# Antibody Fv design against a bacterial glyoxalase-domain protein

The target was a bacterial glyoxalase/fosfomycin resistance/dioxygenase domain-containing protein.

Target sequence: MYLGHFSVSLAVKDIRKSLTFYEALGFEKLDGDVEQNWLILKSGEAKIGLFQGMFEEDLLTFNPSDARALEKALKDKGIEPETGTSGDEGPAHFVLKDPDGRTILVDQF

Starting Fv, numbered sequentially along each chain: VH: EVQLVQSGAEVKKPGSSVKVSCKASGGISITNLISWVRQAPGQGLEWMGVILPKFGPTNYAQKFQGRVTITADESTSTAYMELSSLRSEDTAVYYCARRSIWYDFFAYWGQGTLVTVSS VL: NFMLTQPHSVSESPGKTVTISCTRSSGSIGSNYVQWYQQRPGSAPTTVIYEDSERPSGVPDRFSGSIDSSSNSASLTISGLKTEDEADYYCQSSDVSLNEYVFGGGTKLTVL

A model of the two together, with the target as the first chain:
Amino acid sequence: MYLGHFSVSLAVKDIRKSLTFYEALGFEKLDGDVEQNWLILKSGEAKIGLFQGMFEEDLLTFNPSDARALEKALKDKGIEPETGTSGDEGPAHFVLKDPDGRTILVDQF
Amino acid sequence: EVQLVQSGAEVKKPGSSVKVSCKASGGISITNLISWVRQAPGQGLEWMGVILPKFGPTNYAQKFQGRVTITADESTSTAYMELSSLRSEDTAVYYCARRSIWYDFFAYWGQGTLVTVSS
Amino acid sequence: NFMLTQPHSVSESPGKTVTISCTRSSGSIGSNYVQWYQQRPGSAPTTVIYEDSERPSGVPDRFSGSIDSSSNSASLTISGLKTEDEADYYCQSSDVSLNEYVFGGGTKLTVL
Repeated sequence: MYLGHFSVSLAVKDIRKSLTFYEALGFEKLDGDVEQNWLILKSGEAKIGLFQGMFEEDLLTFNPSDARALEKALKDKGIEPETGTSGDEGPAHFVLKDPDGRTILVDQF
Repeated sequence: EVQLVQSGAEVKKPGSSVKVSCKASGGISITNLISWVRQAPGQGLEWMGVILPKFGPTNYAQKFQGRVTITADESTSTAYMELSSLRSEDTAVYYCARRSIWYDFFAYWGQGTLVTVSS
Repeated sequence: NFMLTQPHSVSESPGKTVTISCTRSSGSIGSNYVQWYQQRPGSAPTTVIYEDSERPSGVPDRFSGSIDSSSNSASLTISGLKTEDEADYYCQSSDVSLNEYVFGGGTKLTVL
């Protein structure tokens, strides 16, 4: 079982202050628009998302090659997604909650 | 297999508007972006704009600013591109393309919609 | 913003290697990732290289991408050329300051 590349989407209070902070750590803008309250930053292989006002909790994200197969394998282990995949093929995503209520997005691309 | 399905070809008169739809199978997550790219006959690819459908932010190529509007309906997993004040040089195949905010490439493309602008 | 310039056409024989260049007009080619798309006649584009040198699943390893800072260019290299590789190829990069995506003009690859 391979969940793919990990990323994190951070719910921030002041995206401009956050941008300045992460740039000082060596992150660079990959995508997004600070005027529209979202940014994607990278440093080497590390990617983080900054989002102001779009959601309240940080999101853990995995990008697998086959989300539907992962969903099935997890269900076989007794792990039920909060929101499941739809359709039989192509892009897919599902949402898990961990035991502490953290949101995990498994998003096939 | 195509996971983006676009509306059918259209014939339009100069000065009118066109609205092309793009339905995404498998649902749209918060990290999905939908871009619109056009290709005039015998010409290259030209990026028009993008939407983050879950939340609504858009960005448009400067060339199309003021004439293009990109929208989305999350409940139907459908994005729309509307181009106004059509001219003959807007005759093109219009593609929608889907990417993740995490990866800088268009992973899936719609089949294309031919828009013909003629008087 | 910047432009990406590609040769209009290239040709090569089956089994040989071809390289398609993509030169950035201003700013550094290394400032933003470069993608490569293949488009066969009558079809939508498909990705063959993303993030300078990465291949999507299903793309053969005979496709490779590279960056040359000294010429301010990216290159798509196709080794072991096959007739099915005959297509138009586009490079693409992002202008992060304008939040725009920029395509190169495209290169027609003929396999003879």

All structures and binding outcomes described here were predicted computationally, not measured.

## CDR-H3 and neighboring loops

Design 1 introduced heavy-chain Trp102Phe in CDR-H3. The tryptophan had lain against target strand residues Ser7, Val8, Ile40, Lys47, Ile48 and Gly49. The prediction flagged a possible lack of effect on affinity, and the starting Fv remained the running best. Phenylalanine lost target Val8 and Gly49 but kept the rest, including a backbone hydrogen bond to Lys47, so a smaller ring apparently sufficed.

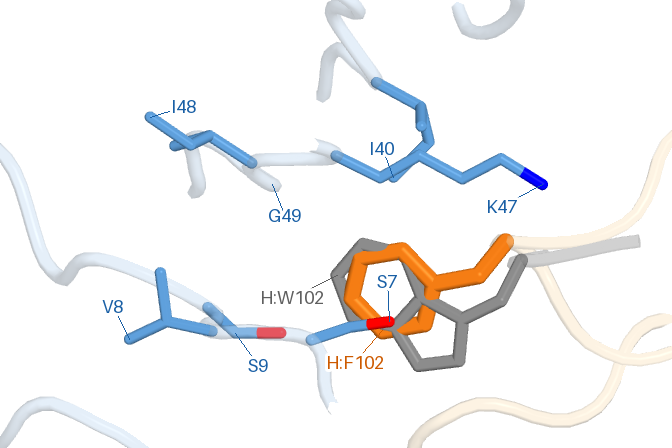
Heavy-chain Trp102Phe near target Ser7, Ile40 and Lys47, with the old side chain gray, the new one orange and target residues blue. In every panel, a dashed line is a polar contact in that particular model; the text counts only contacts that most of the models share.

Design 2 combined heavy-chain Trp102Tyr at the same site with heavy-chain Thr31Ser, whose threonine had hydrogen-bonded to target Asp107. With both swapped in, the Fv was predicted to bind much like the running best, and neither was kept. Serine preserved the bond, while tyrosine added hydrogen bonds to target Ser9 and the Val8 backbone. These may only have repaid the cost of burying a hydroxyl.

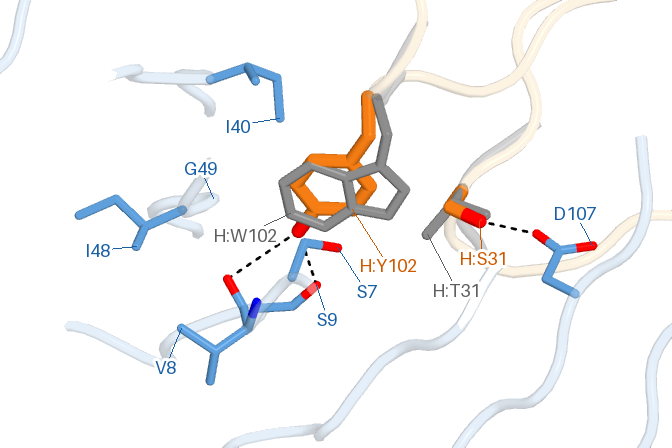
Heavy-chain Trp102Tyr and Thr31Ser with target Val8, Ser9, Ile40 and Asp107.

Design 3 joined heavy-chain Trp102Phe to heavy-chain Leu52Phe and light-chain Tyr33Phe. The leucine had touched target Trp38, and the tyrosine target Leu30 and Lys42. The computed result read as a probable affinity gain, and this became the running best. Heavy-chain Phe52 reached beyond target Trp38 to Phe51 and Met54, while light-chain Phe33 kept its partners. Fuller coverage of that hydrophobic patch plausibly helped, although the design did not isolate it.

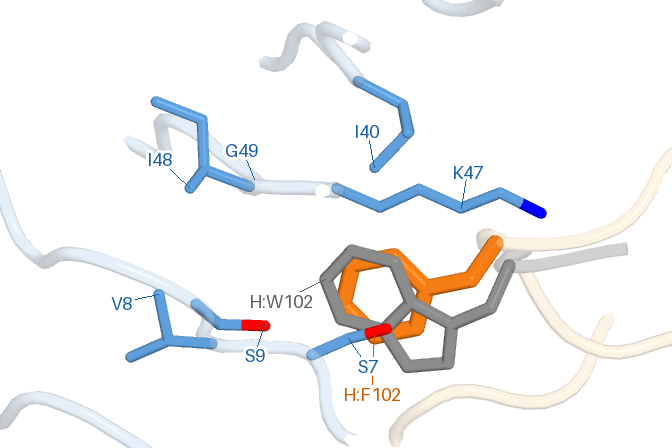
Heavy-chain Trp102Phe among target Ser7, Ile40 and Lys47.

Design 4 made heavy-chain Asp104Pro and Phe105Tyr. The aspartate had sat near the like charge of target Asp31, and the phenylalanine against target Phe109. The predicted consequence was stronger binding, and both mutations were carried forward. Proline made no steady target contact, and tyrosine stayed on target Phe109. Relief of charge repulsion or a stiffer loop could explain the gain, but neither mutation was tested alone.

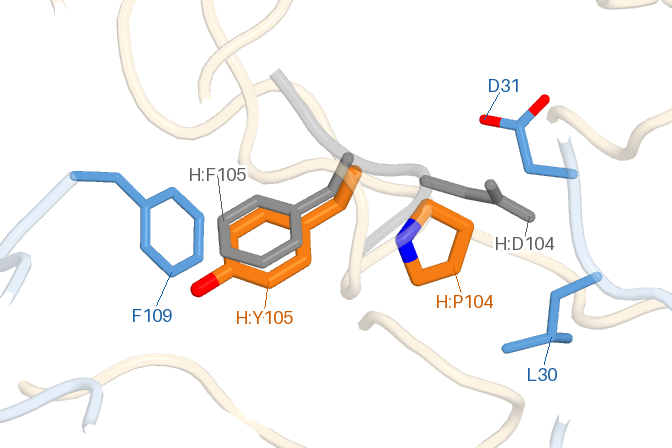
Heavy-chain Asp104Pro and Phe105Tyr with target Leu30, Asp31 and Phe109.

## Contacts across both chains

Design 5 carried heavy-chain Ile30Met, Phe55Val and Tyr103Gln. On the target, the isoleucine had touched Phe55 and Leu59, the phenylalanine Met54 and Phe55, and the tyrosine Asn63 and Phe109. The set was flagged for a large predicted affinity loss and dropped. Methionine kept its partners, but valine and glutamine only grazed the target, suggesting that the two lost rings had supplied useful packing.

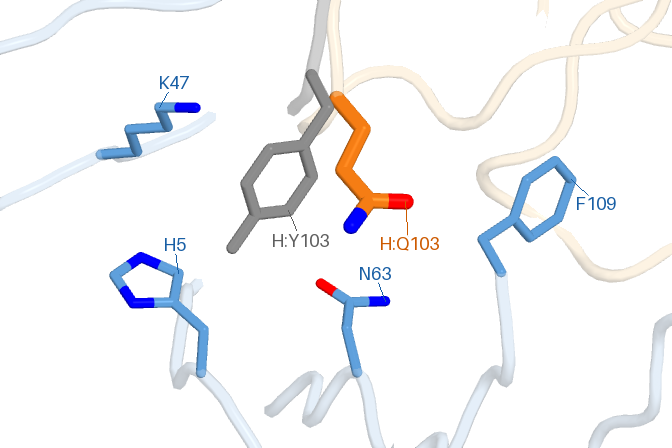
Heavy-chain Tyr103Gln near target Asn63 and Phe109.

Design 6 combined heavy-chain Leu33Tyr and Arg98Leu with light-chain Phe33Met. The leucine had touched target Trp38, and the phenylalanine target Leu30 and Lys42. The arginine had rested on target Pro91 and hydrogen-bonded to the Phe109 backbone. The Fv ended up a far weaker predicted binder than the running best. It could not be placed reliably on the target, so contacts offered no explanation.

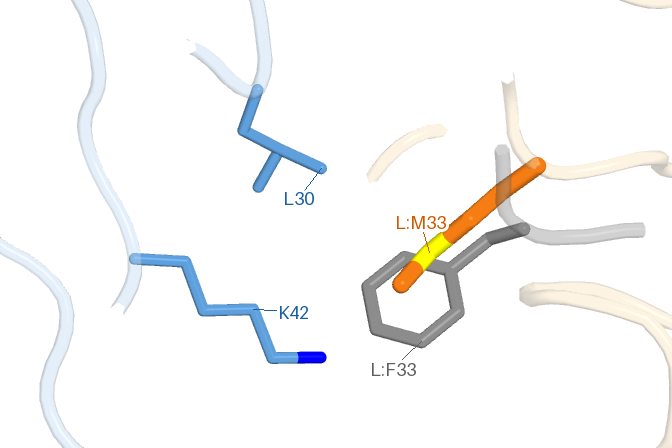
Light-chain Phe33Met with target Leu30 and Lys42.

Design 7 paired heavy-chain Leu33Ile, at the contact with target Trp38, with light-chain Val96Asp, whose valine had met target Lys29 through packing and a backbone hydrogen bond. The prediction suggested no real difference in affinity, and neither was kept. Aspartate formed a salt bridge with target Lys29, while isoleucine lost steady contact. The effects may have cancelled, or both been small.

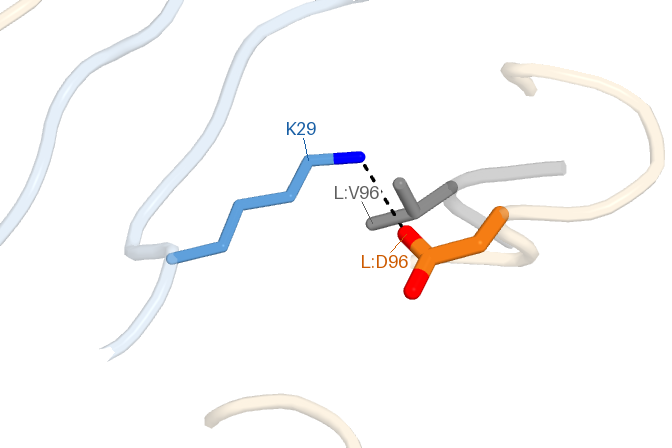
Light-chain Val96Asp beside target Lys29, with the old binder superimposed on the new pose.

Design 8 made heavy-chain Thr58Asn, Asn59Arg and Tyr103Trp. The threonine had formed a backbone hydrogen bond to target Gln36, the asparagine had brushed target Asp33 and Gln36, and the tyrosine had touched target Asn63 and Phe109. The modelled consequence was much weaker binding, and the set was discarded. Tryptophan gained a hydrogen bond to target Asn63, but the Gln36 bond disappeared and the pose shifted. Packing lost elsewhere, at target Pro91, His93 and Leu105, may have outweighed any local benefit.

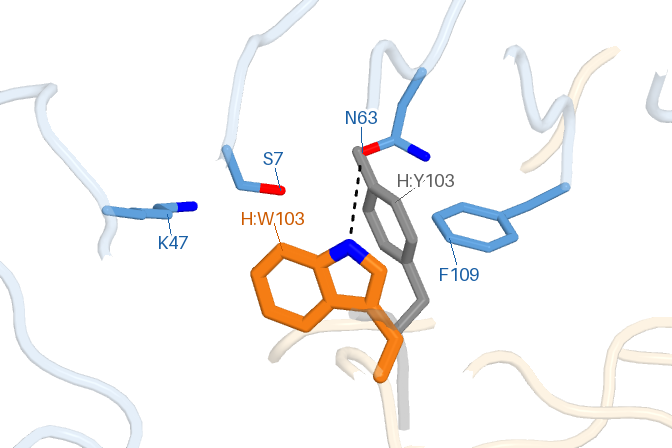
Heavy-chain Tyr103Trp near target Lys47, Asn63 and Phe109, with the old binder superimposed on the new pose.

Design 9 combined heavy-chain Phe102Asp with light-chain Phe33Leu and Asn99Glu. The heavy-chain ring had contacted target Ser7, Ile40, Lys47 and Thr61, and the light-chain ring target Leu30 and Lys42; the asparagine had hydrogen-bonded to target Lys29. The prediction flagged a large affinity loss, and nothing was retained. No reliable pose emerged, so a penalty for burying charge at heavy-chain position 102 remained conjecture.

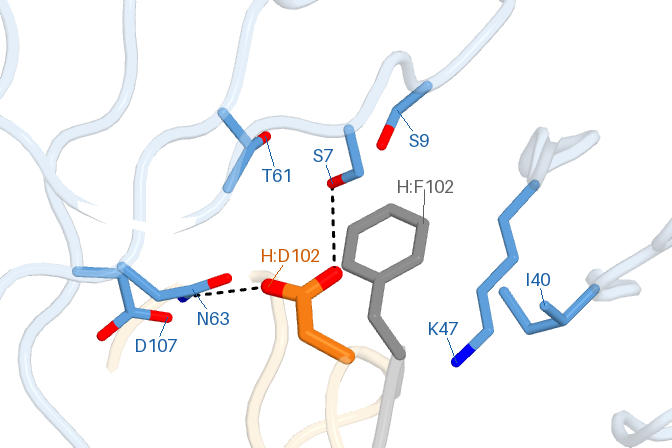
Heavy-chain Phe102Asp with target Ser7, Ile40, Lys47 and Thr61.

## CDR-H1 and CDR-H2 at the hydrophobic patch

Design 10 made heavy-chain Phe52Ile and Ala107Trp. The phenylalanine had touched target Trp38 and Phe51, and the alanine target Phe109. Swapping these in left a weaker predicted binder than the running best. Isoleucine reached only target Trp38, and although tryptophan contacted target Phe109, heavy-chain Tyr105 no longer did. Either loss of packing could have been responsible.

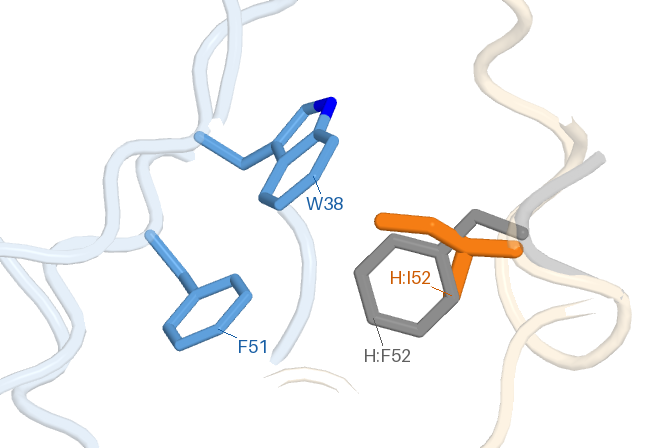
Heavy-chain Phe52Ile beside target Trp38 and Phe51.

Design 11 tested heavy-chain Ile30Pro in CDR-H1, where isoleucine had rested on target Phe55 and Leu59. The computed result pointed to a gain in affinity, making this the running best. Proline kept target Phe55 and exchanged Leu59 for Leu105, while heavy-chain Gly26 gained a backbone hydrogen bond to target Ser86. Proline's restricted backbone may have held the loop in a better-fitting shape.

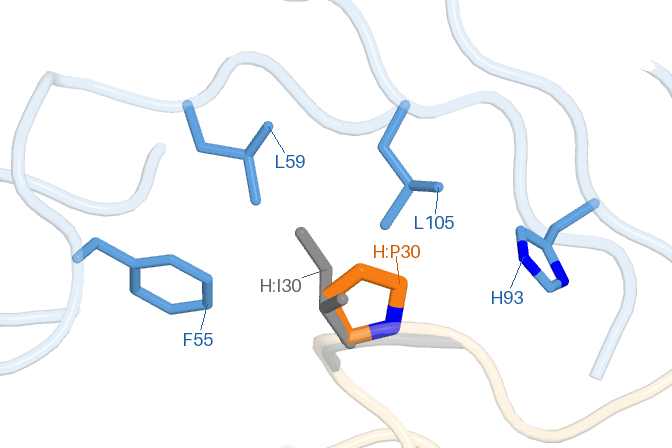
Heavy-chain Ile30Pro among target Phe55, Leu59, His93 and Leu105.

Design 12 introduced heavy-chain Phe52Val in CDR-H2, replacing a ring that spanned target Trp38, Phe51 and Met54. The predicted consequence was greatly weakened binding, and phenylalanine stayed. Valine touched only target Trp38, as leucine and isoleucine had. This single mutation supported the inference that the ring's reach across the patch mattered.

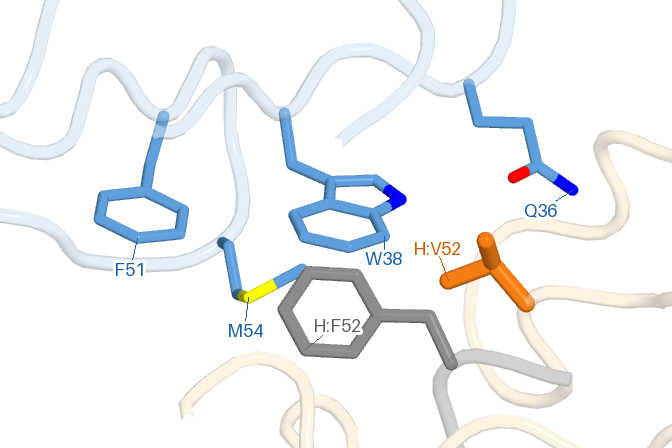
Heavy-chain Phe52Val with target Trp38, Phe51 and Met54.

Design 13 made heavy-chain Phe55Trp, at the CDR-H2 contact with target Met54 and Phe55. It was flagged for a predicted affinity loss and set aside. Tryptophan kept both partners, while heavy-chain Ser29 lost target Leu105. The contacts did not clearly explain the result, though the larger ring may have fitted less well.

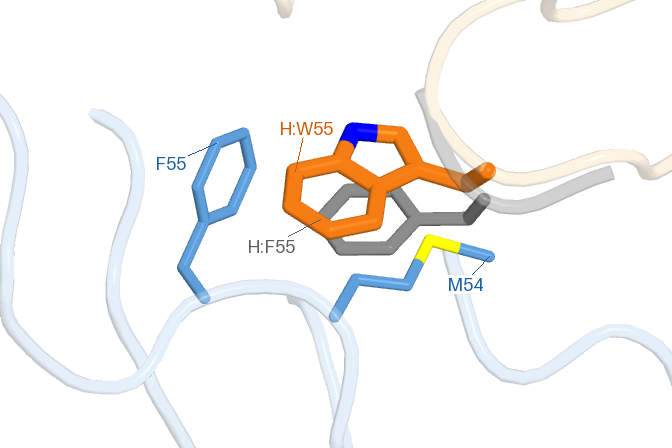
Heavy-chain Phe55Trp against target Met54 and Phe55.

## CDR-H3 and CDR-H1 along the target strands

Design 14 tested heavy-chain Phe102Val, where the ring had met target Ser7, Ile40, Lys47, Ile48 and Thr61. With valine swapped in, the Fv was expected to bind far more weakly than the running best. The backbone hydrogen bond to target Lys47 survived, but contacts with Ile40, Ile48 and Thr61 vanished. Valine was probably too short to fill a site that had accepted three different aromatic residues.

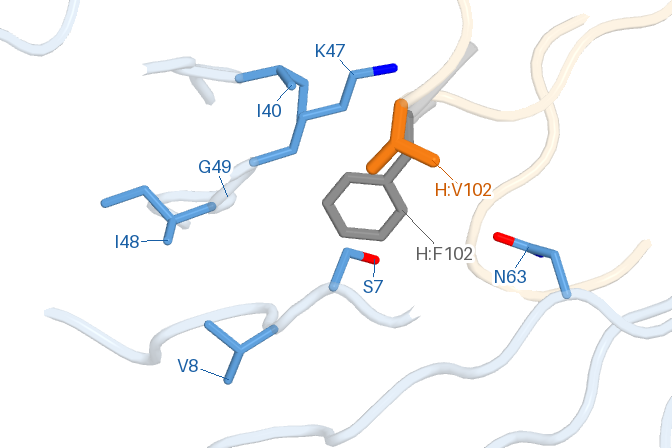
Heavy-chain Phe102Val near target Ser7, Ile40, Lys47 and Ile48.

Design 15 paired heavy-chain Gly26Ser and Asn32Pro, at residues that had hydrogen-bonded to target Ser86 and Asp107, respectively. The prediction read as a large loss in affinity, and both were dropped. Neither new residue held a steady target contact, and neighboring CDR-H1 packing rearranged. Removing glycine and adding proline both limit backbone geometry, so either could have distorted the loop.

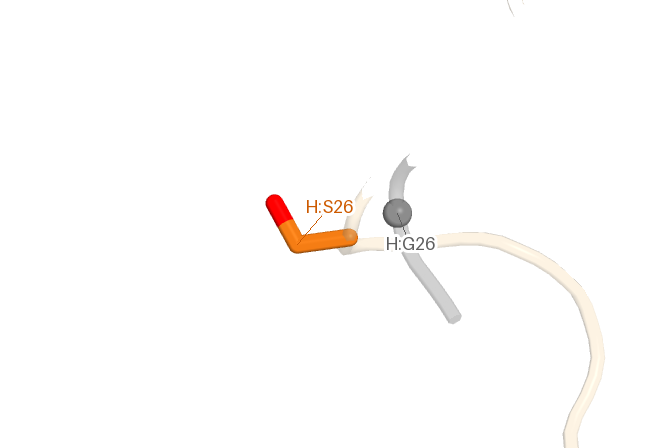
Heavy-chain Gly26Ser, with the old binder superimposed on the new pose and no target residue near enough to draw.

Design 16 combined heavy-chain Ser29His and Phe102Gln with light-chain Asn99Tyr. The serine had touched target His93 and Leu105 and hydrogen-bonded to Asp107, the ring had occupied the site around target Ile40, and the asparagine had bonded to target Lys29. The computed consequence was much weaker binding, and none was kept. With the pose uncertain, contacts could not assign a cause, although losing the ring plausibly contributed.

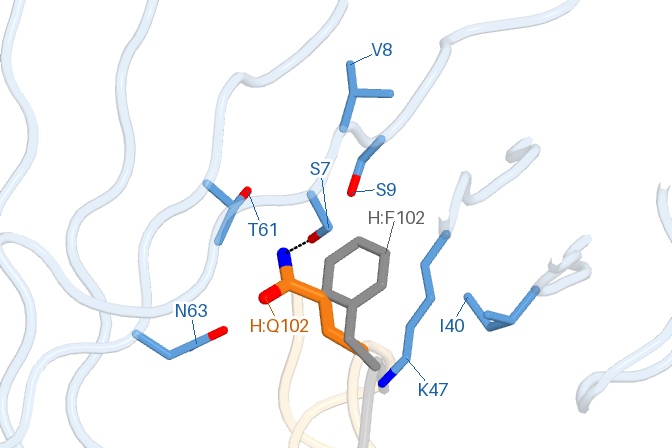
Heavy-chain Phe102Gln with target Ser7, Ile40, Lys47 and Thr61.

Design 17 altered the same two heavy-chain contacts with Ser29Arg and Phe102Ile. The prediction flagged a large affinity loss against the running best. Arginine formed a salt bridge with target Asp107, but heavy-chain Gly26 and Asn32 lost their hydrogen bonds, and isoleucine missed target Ile48 and Thr61. The new charge pair apparently could not compensate for these losses.

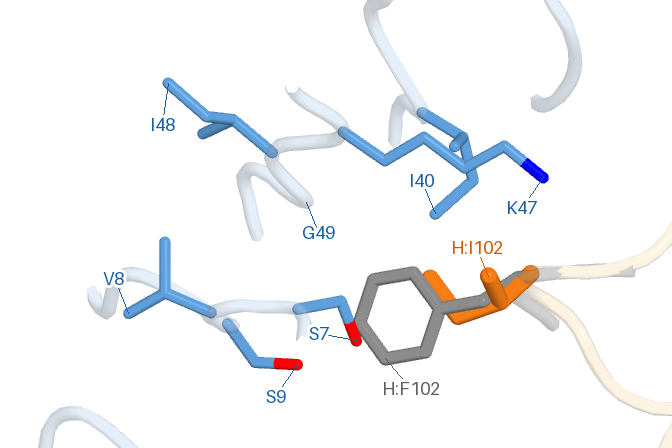
Heavy-chain Phe102Ile among target Ser7, Ile40, Lys47 and Ile48.

Design 18 made heavy-chain Ser100Gly, where serine had lain against target Phe109. The modelled result indicated a probable loss in affinity, so serine stayed. Glycine scarcely reached target Phe109, and heavy-chain Phe102 traded target Thr61 for Gly49. Reduced packing or a more flexible CDR-H3 could have accounted for this.

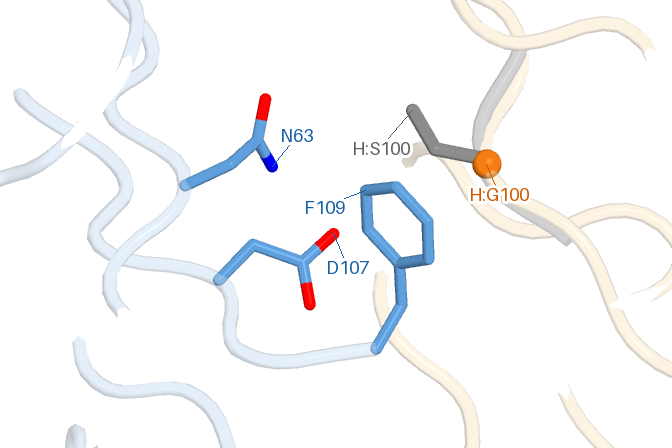
Heavy-chain Ser100Gly near target Asn63, Asp107 and Phe109.

## The whole interface

Design 11 was the overall best, with far stronger predicted binding than the starting Fv and a confidently modelled interface. It carried heavy-chain Ile30Pro, Leu52Phe, Trp102Phe, Asp104Pro and Phe105Tyr, together with light-chain Tyr33Phe.

Final sequence: VH: EVQLVQSGAEVKKPGSSVKVSCKASGGISPTNLISWVRQAPGQGLEWMGVIFPKFGPTNYAQKFQGRVTITADESTSTAYMELSSLRSEDTAVYYCARRSIFYPYFAYWGQGTLVTVSS VL: NFMLTQPHSVSESPGKTVTISCTRSSGSIGSNFVQWYQQRPGSAPTTVIYEDSERPSGVPDRFSGSIDSSSNSASLTISGLKTEDEADYYCQSSDVSLNEYVFGGGTKLTVL

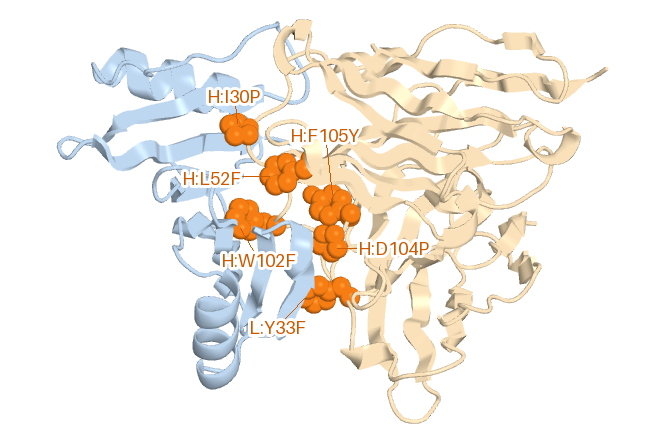
The final complex, with the target pale blue, the binder pale orange and side chains that differ from the start as orange spheres.

The predictions favored aromatic residues at three heavy-chain positions: phenylalanine at 52 across target Trp38, Phe51 and Met54; phenylalanine over tryptophan at 55; and phenylalanine, tyrosine or tryptophan at 102 against the strands around target Ile40. In CDR-H1 they favored Pro30, with the loop's hydrogen bonds to target Ser86 and Asp107 intact. Around target Phe109 they favored heavy-chain Ser100 over glycine. Support for heavy-chain Tyr103, Pro104 and Tyr105 and light-chain Phe33 was less direct, coming only from combined mutations.

The predictions argued against smaller aliphatic residues at heavy-chain 52 and 102 and, more tentatively, against aspartate or glutamine at 102 and a negative charge near target Asp31. Designs that added hydrogen bonds or salt bridges while giving up existing contacts generally brought no predicted gain.